Designing a minibinder against ribosomal protein L14e

The target is 50S ribosomal protein L14e from an Altiarchaeales archaeon: MVAGSNPVGPTFGKISKNLKMIMKVGRVCRLVRGKYAGEYCVIVERLDKNFVVVDGDKIKRKKVNILHLEPLPDVIKIKKTYSSEKIKNLFRKEFLENYGK

The starting binder has 82 residues: PSLSEQAFEVAESILRDNGFERELRRLRRDITDPDDAMDYLISVLRRNGVISDDEARWLFGFSFRSKVRIFSEIYEMQLAEQ

Predicted starting complex, target first:
Amino acid sequence: MVAGSNPVGPTFGKISKNLKMIMKVGRVCRLVRGKYAGEYCVIVERLDKNFVVVDGDKIKRKKVNILHLEPLPDVIKIKKTYSSEKIKNLFRKEFLENYGK
Amino acid sequence: PSLSEQAFEVAESILRDNGFERELRRLRRDITDPDDAMDYLISVLRRNGVISDDEARWLFGFSFRSKVRIFSEIYEMQLAEQ
């Protein structure tokens, strides 16, 4: 008998874990649902496994389901103590001004 | 490398490094469209239980660029853990 089935190793658990870790504070995202679909935002707080708070240039700070966000490669450093105005200014300066068209 | 080249590179790397040799051979043999390579990778991960059905549906909705860049980030995380 061939030595055991080839177990699905920890690497598969790592992919799912790493996928969830993508949706972290500072991650720039695009909204894919709702009236602001297509707008860019940044995650400012992780509430639980399903929900985050986002902020942005044209949107007010709001709670959003992570499955309604498309993550982008960009990450902005955000501290928990930053005001919404400071976060919006960083988002404009670090992402929107450099994003280009 | 171009975004298209990056798509094939990351799809092949993830399939190879996670033991999906049959799927790697099929990717190399049969898939010429880089968008299809990303969707094939997602399908392989879902079918083998590596990601949930909800995660697969979410990933399928990403733009091509986002798929490539996010999977590249995931692969870099995996390499850093070795």

The site spans a target helix bearing I15, N18, L19 and I22, a nearby loop with F12, the strand residue R27, and a stretch from L67 to P73. The binder meets it mainly through helices 4 and 5. All structures and binding effects here are computed predictions, and none has been measured. Substitutions are always in the binder, and each variant is compared with the reference, the best design so far.

What does E73Y/M77D do in helix 5? Prediction: the variant scores below the reference. Binder E73 lies against target I22 and forms a salt bridge with R27, whereas tyrosine touches L72 and P73 instead. Aspartate at 77 trades methionine's contact with target N18 for a salt bridge to K14, and the binder shifts position. Losing the R27 pairing may matter, but the substitutions cannot be judged separately.

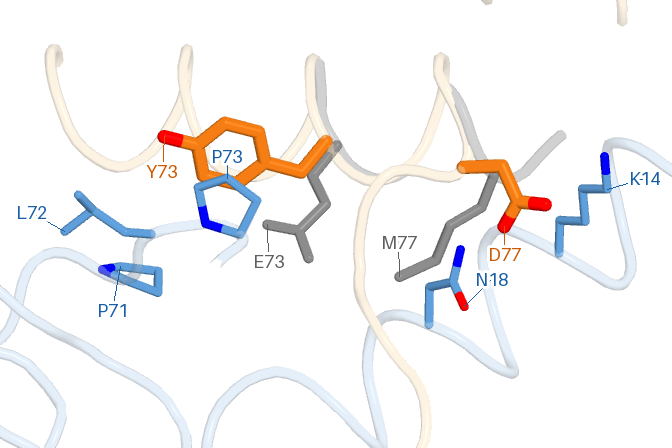
E73Y/M77D near target K14, N18 and P71 to P73, with the old binder overlaid on the new pose, old side chains gray, new ones orange and target residues blue. Throughout, dashed lines are the polar contacts of just the one model drawn; a bond that most other predictions lack is treated as absent in the text.

What about E81Q, at the end of helix 5? Prediction: it scores above the reference and replaces it. Glutamate's salt bridge to target K14 gives way to a hydrogen bond with target N18. An amide can both donate and accept hydrogen bonds, which may suit this spot better than a charge does.

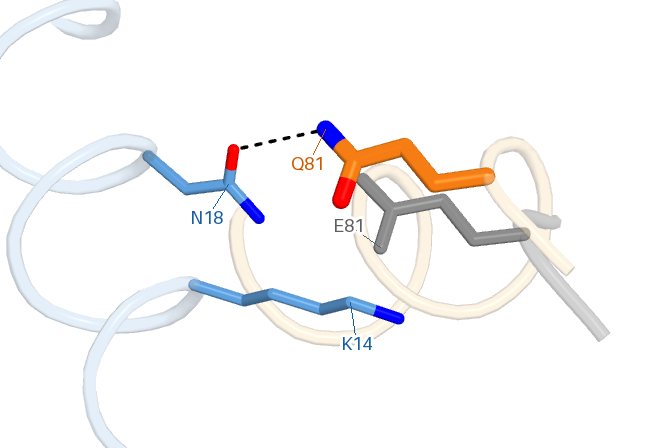
E81Q with target K14 and N18.

How does R69M fare in helix 5? Prediction: the score is about level, so R69 stays. Arginine rests against target P73, and methionine extends that contact to P71 and L72. The wider nonpolar contact brings no evident benefit.

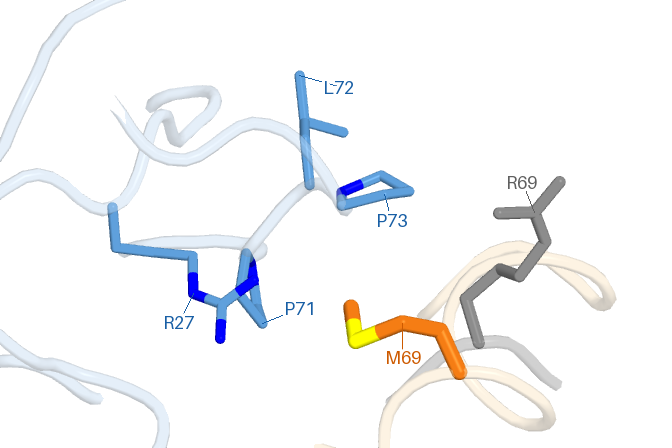
R69M with target R27, P71, L72 and P73.

What follows from I70L/Q78R, both in helix 5? Prediction: this pair scores far below the reference. Isoleucine sits between target I22 and P71, while leucine keeps I22 but exchanges P71 for L19. Arginine at 78 only grazes target N18, much as glutamine does. Binder E55 also loses its contact with target L19 and its salt bridge to K20. Leucine's different branching may spoil the fit, though the arginine could share the blame.

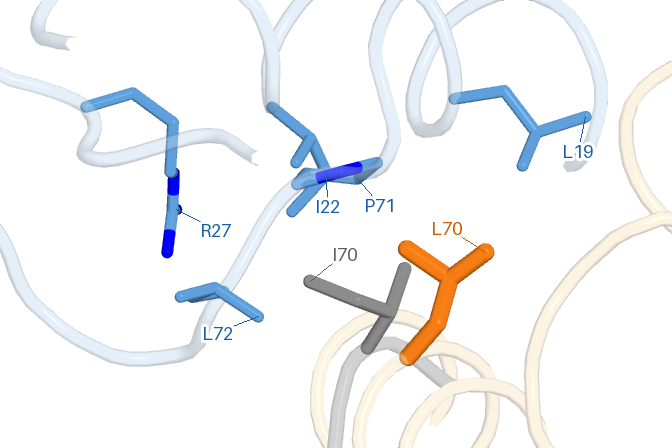
I70L with target L19, I22, R27, P71 and L72.

How does the same helix respond to R69P/I74Y? Prediction: the result falls below the reference. Proline keeps arginine's contact with target P73 but lacks the backbone NH that helps hold a helix together. Tyrosine at 74 adds target I15 to isoleucine's partners, N18 and L19, while binder E55 and W58 lose contact with L19. Helix strain or crowding by the ring could be responsible.

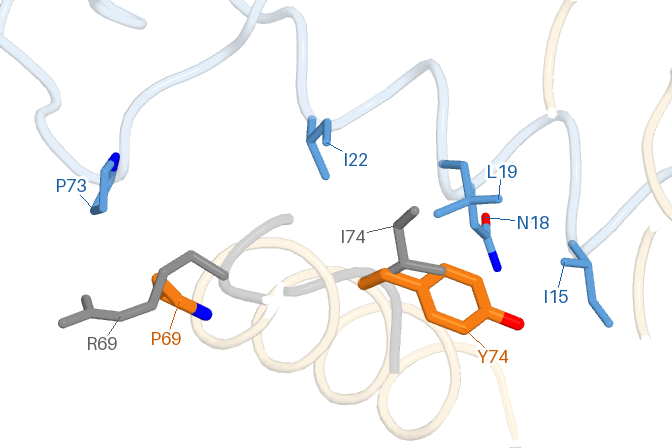
R69P/I74Y with target I15, N18, L19, I22 and P73.

What happens with V50A, in the loop before helix 4? Prediction: the variant scores above the reference and is carried forward alongside E81Q. Valine presses against target F12 and I15, whereas alanine only brushes them, G13 and S16. Binder S63 also loses a backbone hydrogen bond to target E70. These contacts do not explain the gain, although a smaller side chain may let the loop settle more comfortably.

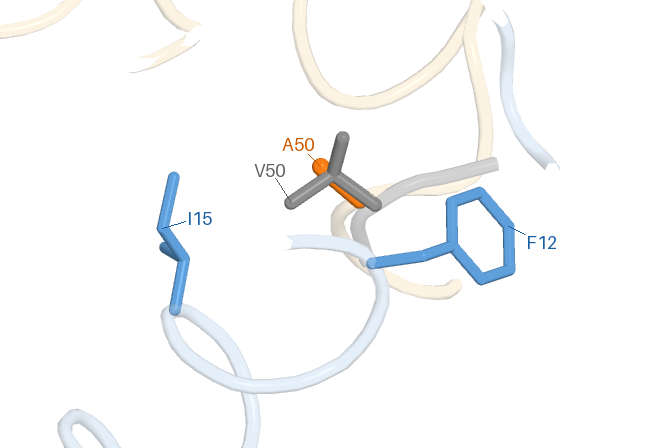
V50A with target F12 and I15.

What does R69M do with A50 in place? Prediction: it scores neither above nor below the reference and is set aside. Methionine again reaches target P71 and L72 as well as arginine's partner, P73, with no apparent advantage.

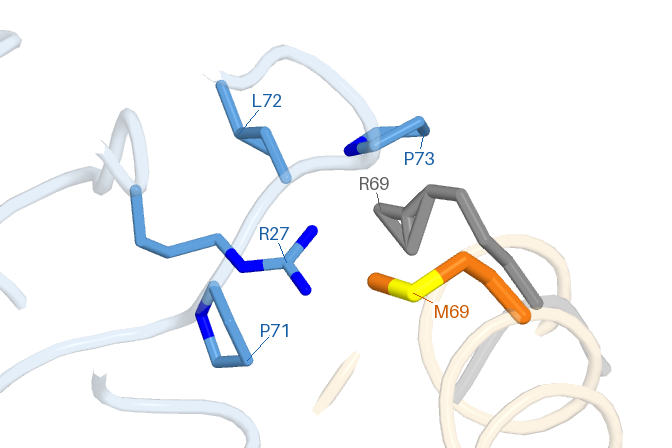
R69M in the A50 background, with target R27, P71, L72 and P73.

What is the effect of E73S? Prediction: the design scores below the reference. Serine is too short to replace glutamate's salt bridge to target R27 and scarcely reaches I22. The binder moves, and its W58 loses a hydrogen bond to the backbone of target L69. Together with the earlier tyrosine variant, this suggests that a long acidic side chain helps hold helix 5 in place.

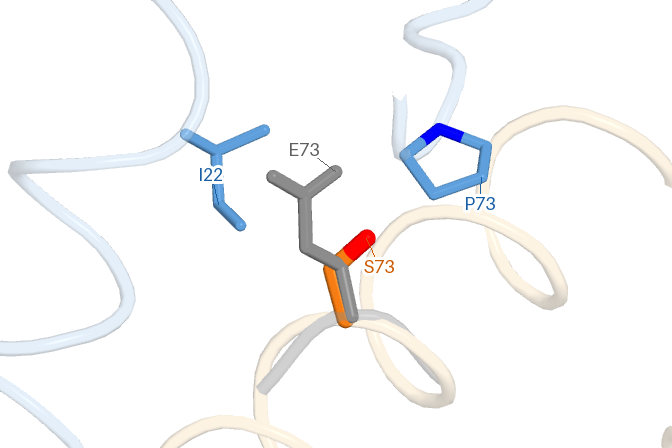
E73S near target I22 and P73, with the old binder overlaid on the new pose.

And I74S, one residue along? Prediction: its score lies far below the reference. In the current reference, isoleucine nestles among target I15, N18, L19 and I22, and serine makes only glancing contact with them. The binder is displaced, and its W58 loses target L67 and the bond to the L69 backbone. A small polar group probably leaves this largely hydrophobic patch unfilled.

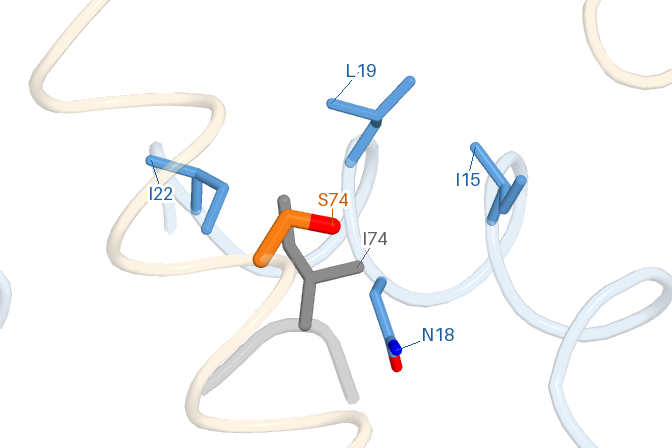
I74S with target I15, N18, L19 and I22.

What comes of E23M/Q78M? Prediction: the pair roughly matches the reference and is not kept. Position 23, in binder helix 2, has no lasting contact with the target as either residue. At 78, glutamine's faint touch on target N18 becomes a methionine contact with I15, which seems to add little.

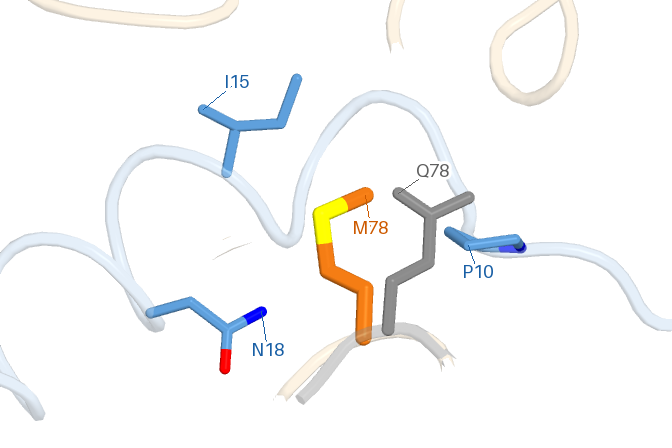
Q78M with target P10, I15 and N18.

How does N18M, in the binder's helix 1, compare? Prediction: the score is essentially unchanged, and asparagine stays. Asparagine skims target T11 and I15, while methionine lies against F12 and I15. A nonpolar chain suits those partners, but this edge of the site appears to contribute little.

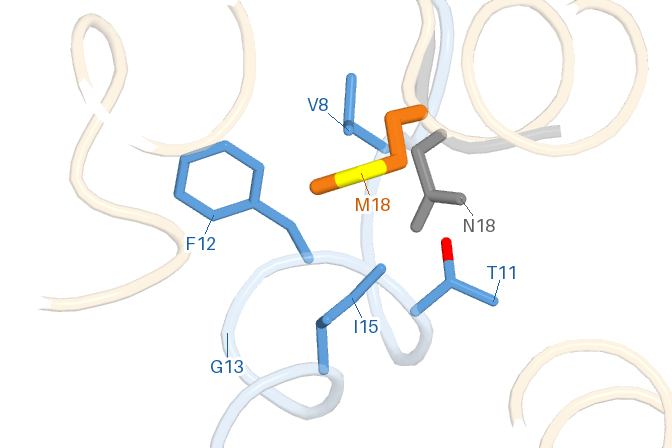
Binder N18M with target V8, T11, F12, G13 and I15.

What does R69Q do? Prediction: it scores on a par with the reference, which stands. Glutamine keeps arginine's contact with target P73, so the positive charge seems dispensable here.

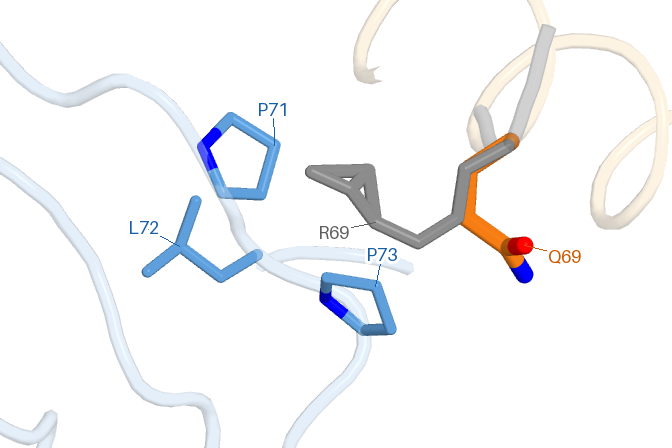
R69Q with target P71, L72 and P73.

What about F20L/N48K, in a loop and helix 3? Prediction: the variant scores about the same and is not adopted. In the reference, binder F20 has no persistent target contact and N48 just grazes target F12. Leucine and lysine both settle against F12, again suggesting that covering this ring earns little.

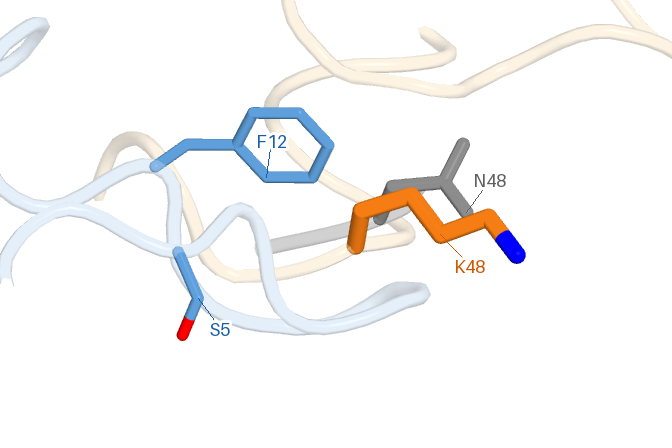
N48K with target S5 and F12.

How does R69H fare? Prediction: there is no real change in score, and the reference holds. Histidine meets target P73 as arginine does, so this position appears to accept quite different shapes.

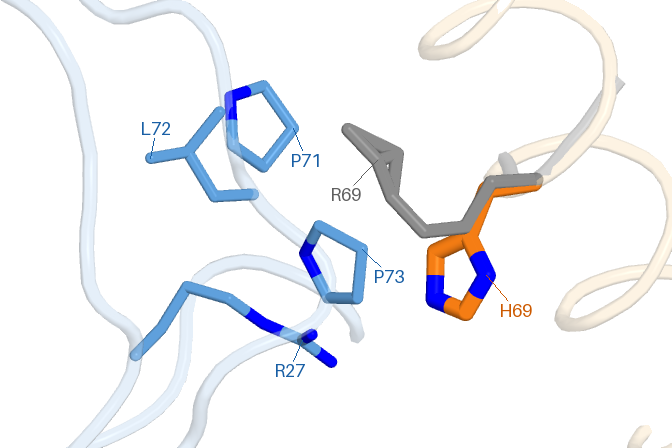
R69H with target R27, P71, L72 and P73.

What results from S66R/R69M in helix 5? Prediction: the combination scores above the reference and takes its place. Serine at 66 offers a hydrogen bond to target E70. Arginine forms a salt bridge with E70, lays its long chain along E70 and L72, and hydrogen bonds to the P71 backbone. Methionine at 69 adds target L72 to the existing P73 contact. Since R69M alone makes no difference on the same reference, S66R is the likely source of the gain, though it may depend on M69 beside it.

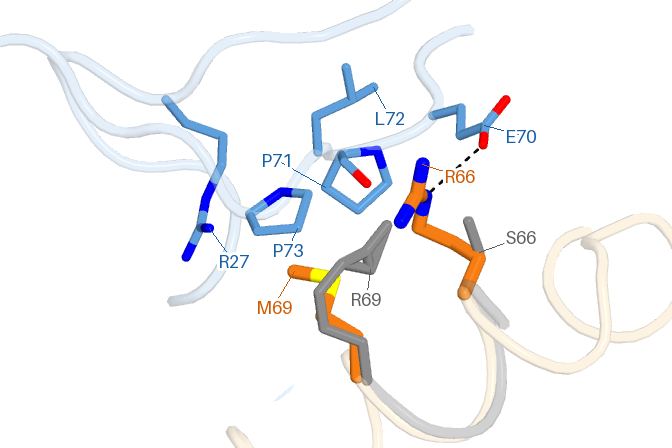
S66R/R69M with target R27, E70, P71, L72 and P73.

What does binder N18Q do? Prediction: it scores level with the reference and is left out. The longer amide turns asparagine's light touch on target T11 and I15 into firmer contact with I15, but as with methionine, no benefit follows.

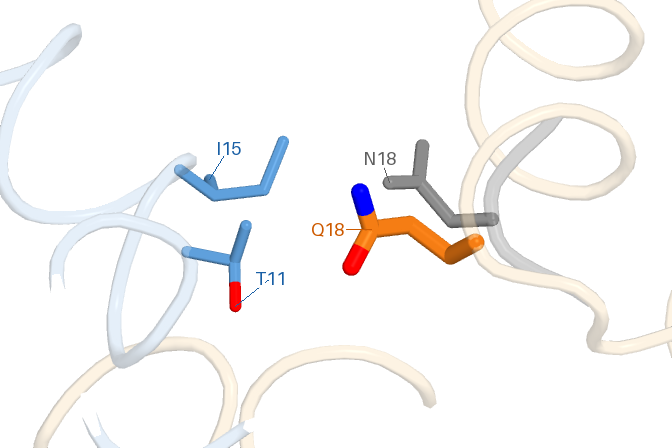
Binder N18Q with target T11 and I15.

The best design carries V50A/S66R/R69M/E81Q and scores far above the start, with a confidently predicted interface: PSLSEQAFEVAESILRDNGFERELRRLRRDITDPDDAMDYLISVLRRNGAISDDEARWLFGFSFRRKVMIFSEIYEMQLAQQ

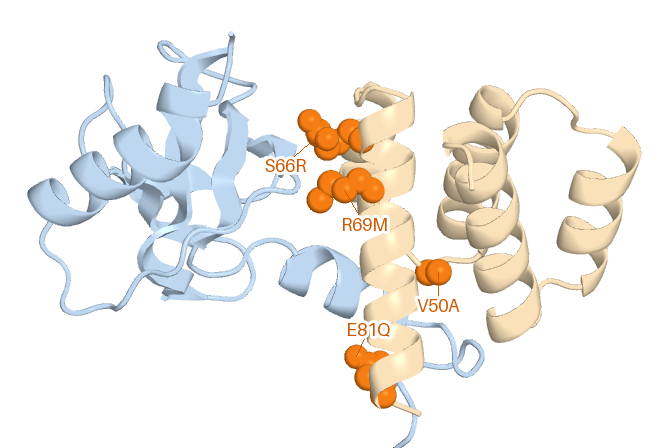
The final complex, with the target pale blue, the binder pale orange and the side chains that differ from the start as orange spheres.

The predictions favor a well-fitted hydrophobic core on this target. Binder I74 covers target N18, L19 and I22, and binder I70 spans target I22 and P71, with isoleucine the best residue tried at both. Binder L45, W58, L59, F62 and M77 complete the nonpolar surface, and W58 also hydrogen bonds to the target backbone, although of these only M77 is varied, and never alone.

Around that core, the predictions favor glutamate at binder 73 facing target R27, arginine at 66 facing target E70, and a neutral amide at 81 facing target N18. Binder E55, untested, engages target S16 and K20. Position 50 does better with a small alanine, whose backbone hydrogen bonds to that of target S16 in the final model. Position 69 tolerates arginine, methionine, glutamine or histidine, and extra contact with target F12 or I15 from the rim brings no predicted gain.

The clearest things to avoid are a small polar residue at binder 74 and loss of the glutamate at 73. Leucine at 70, arginine at 78, proline at 69, tyrosine at 74 and aspartate at 77 also call for caution, though each appears only as part of a lower-scoring pair.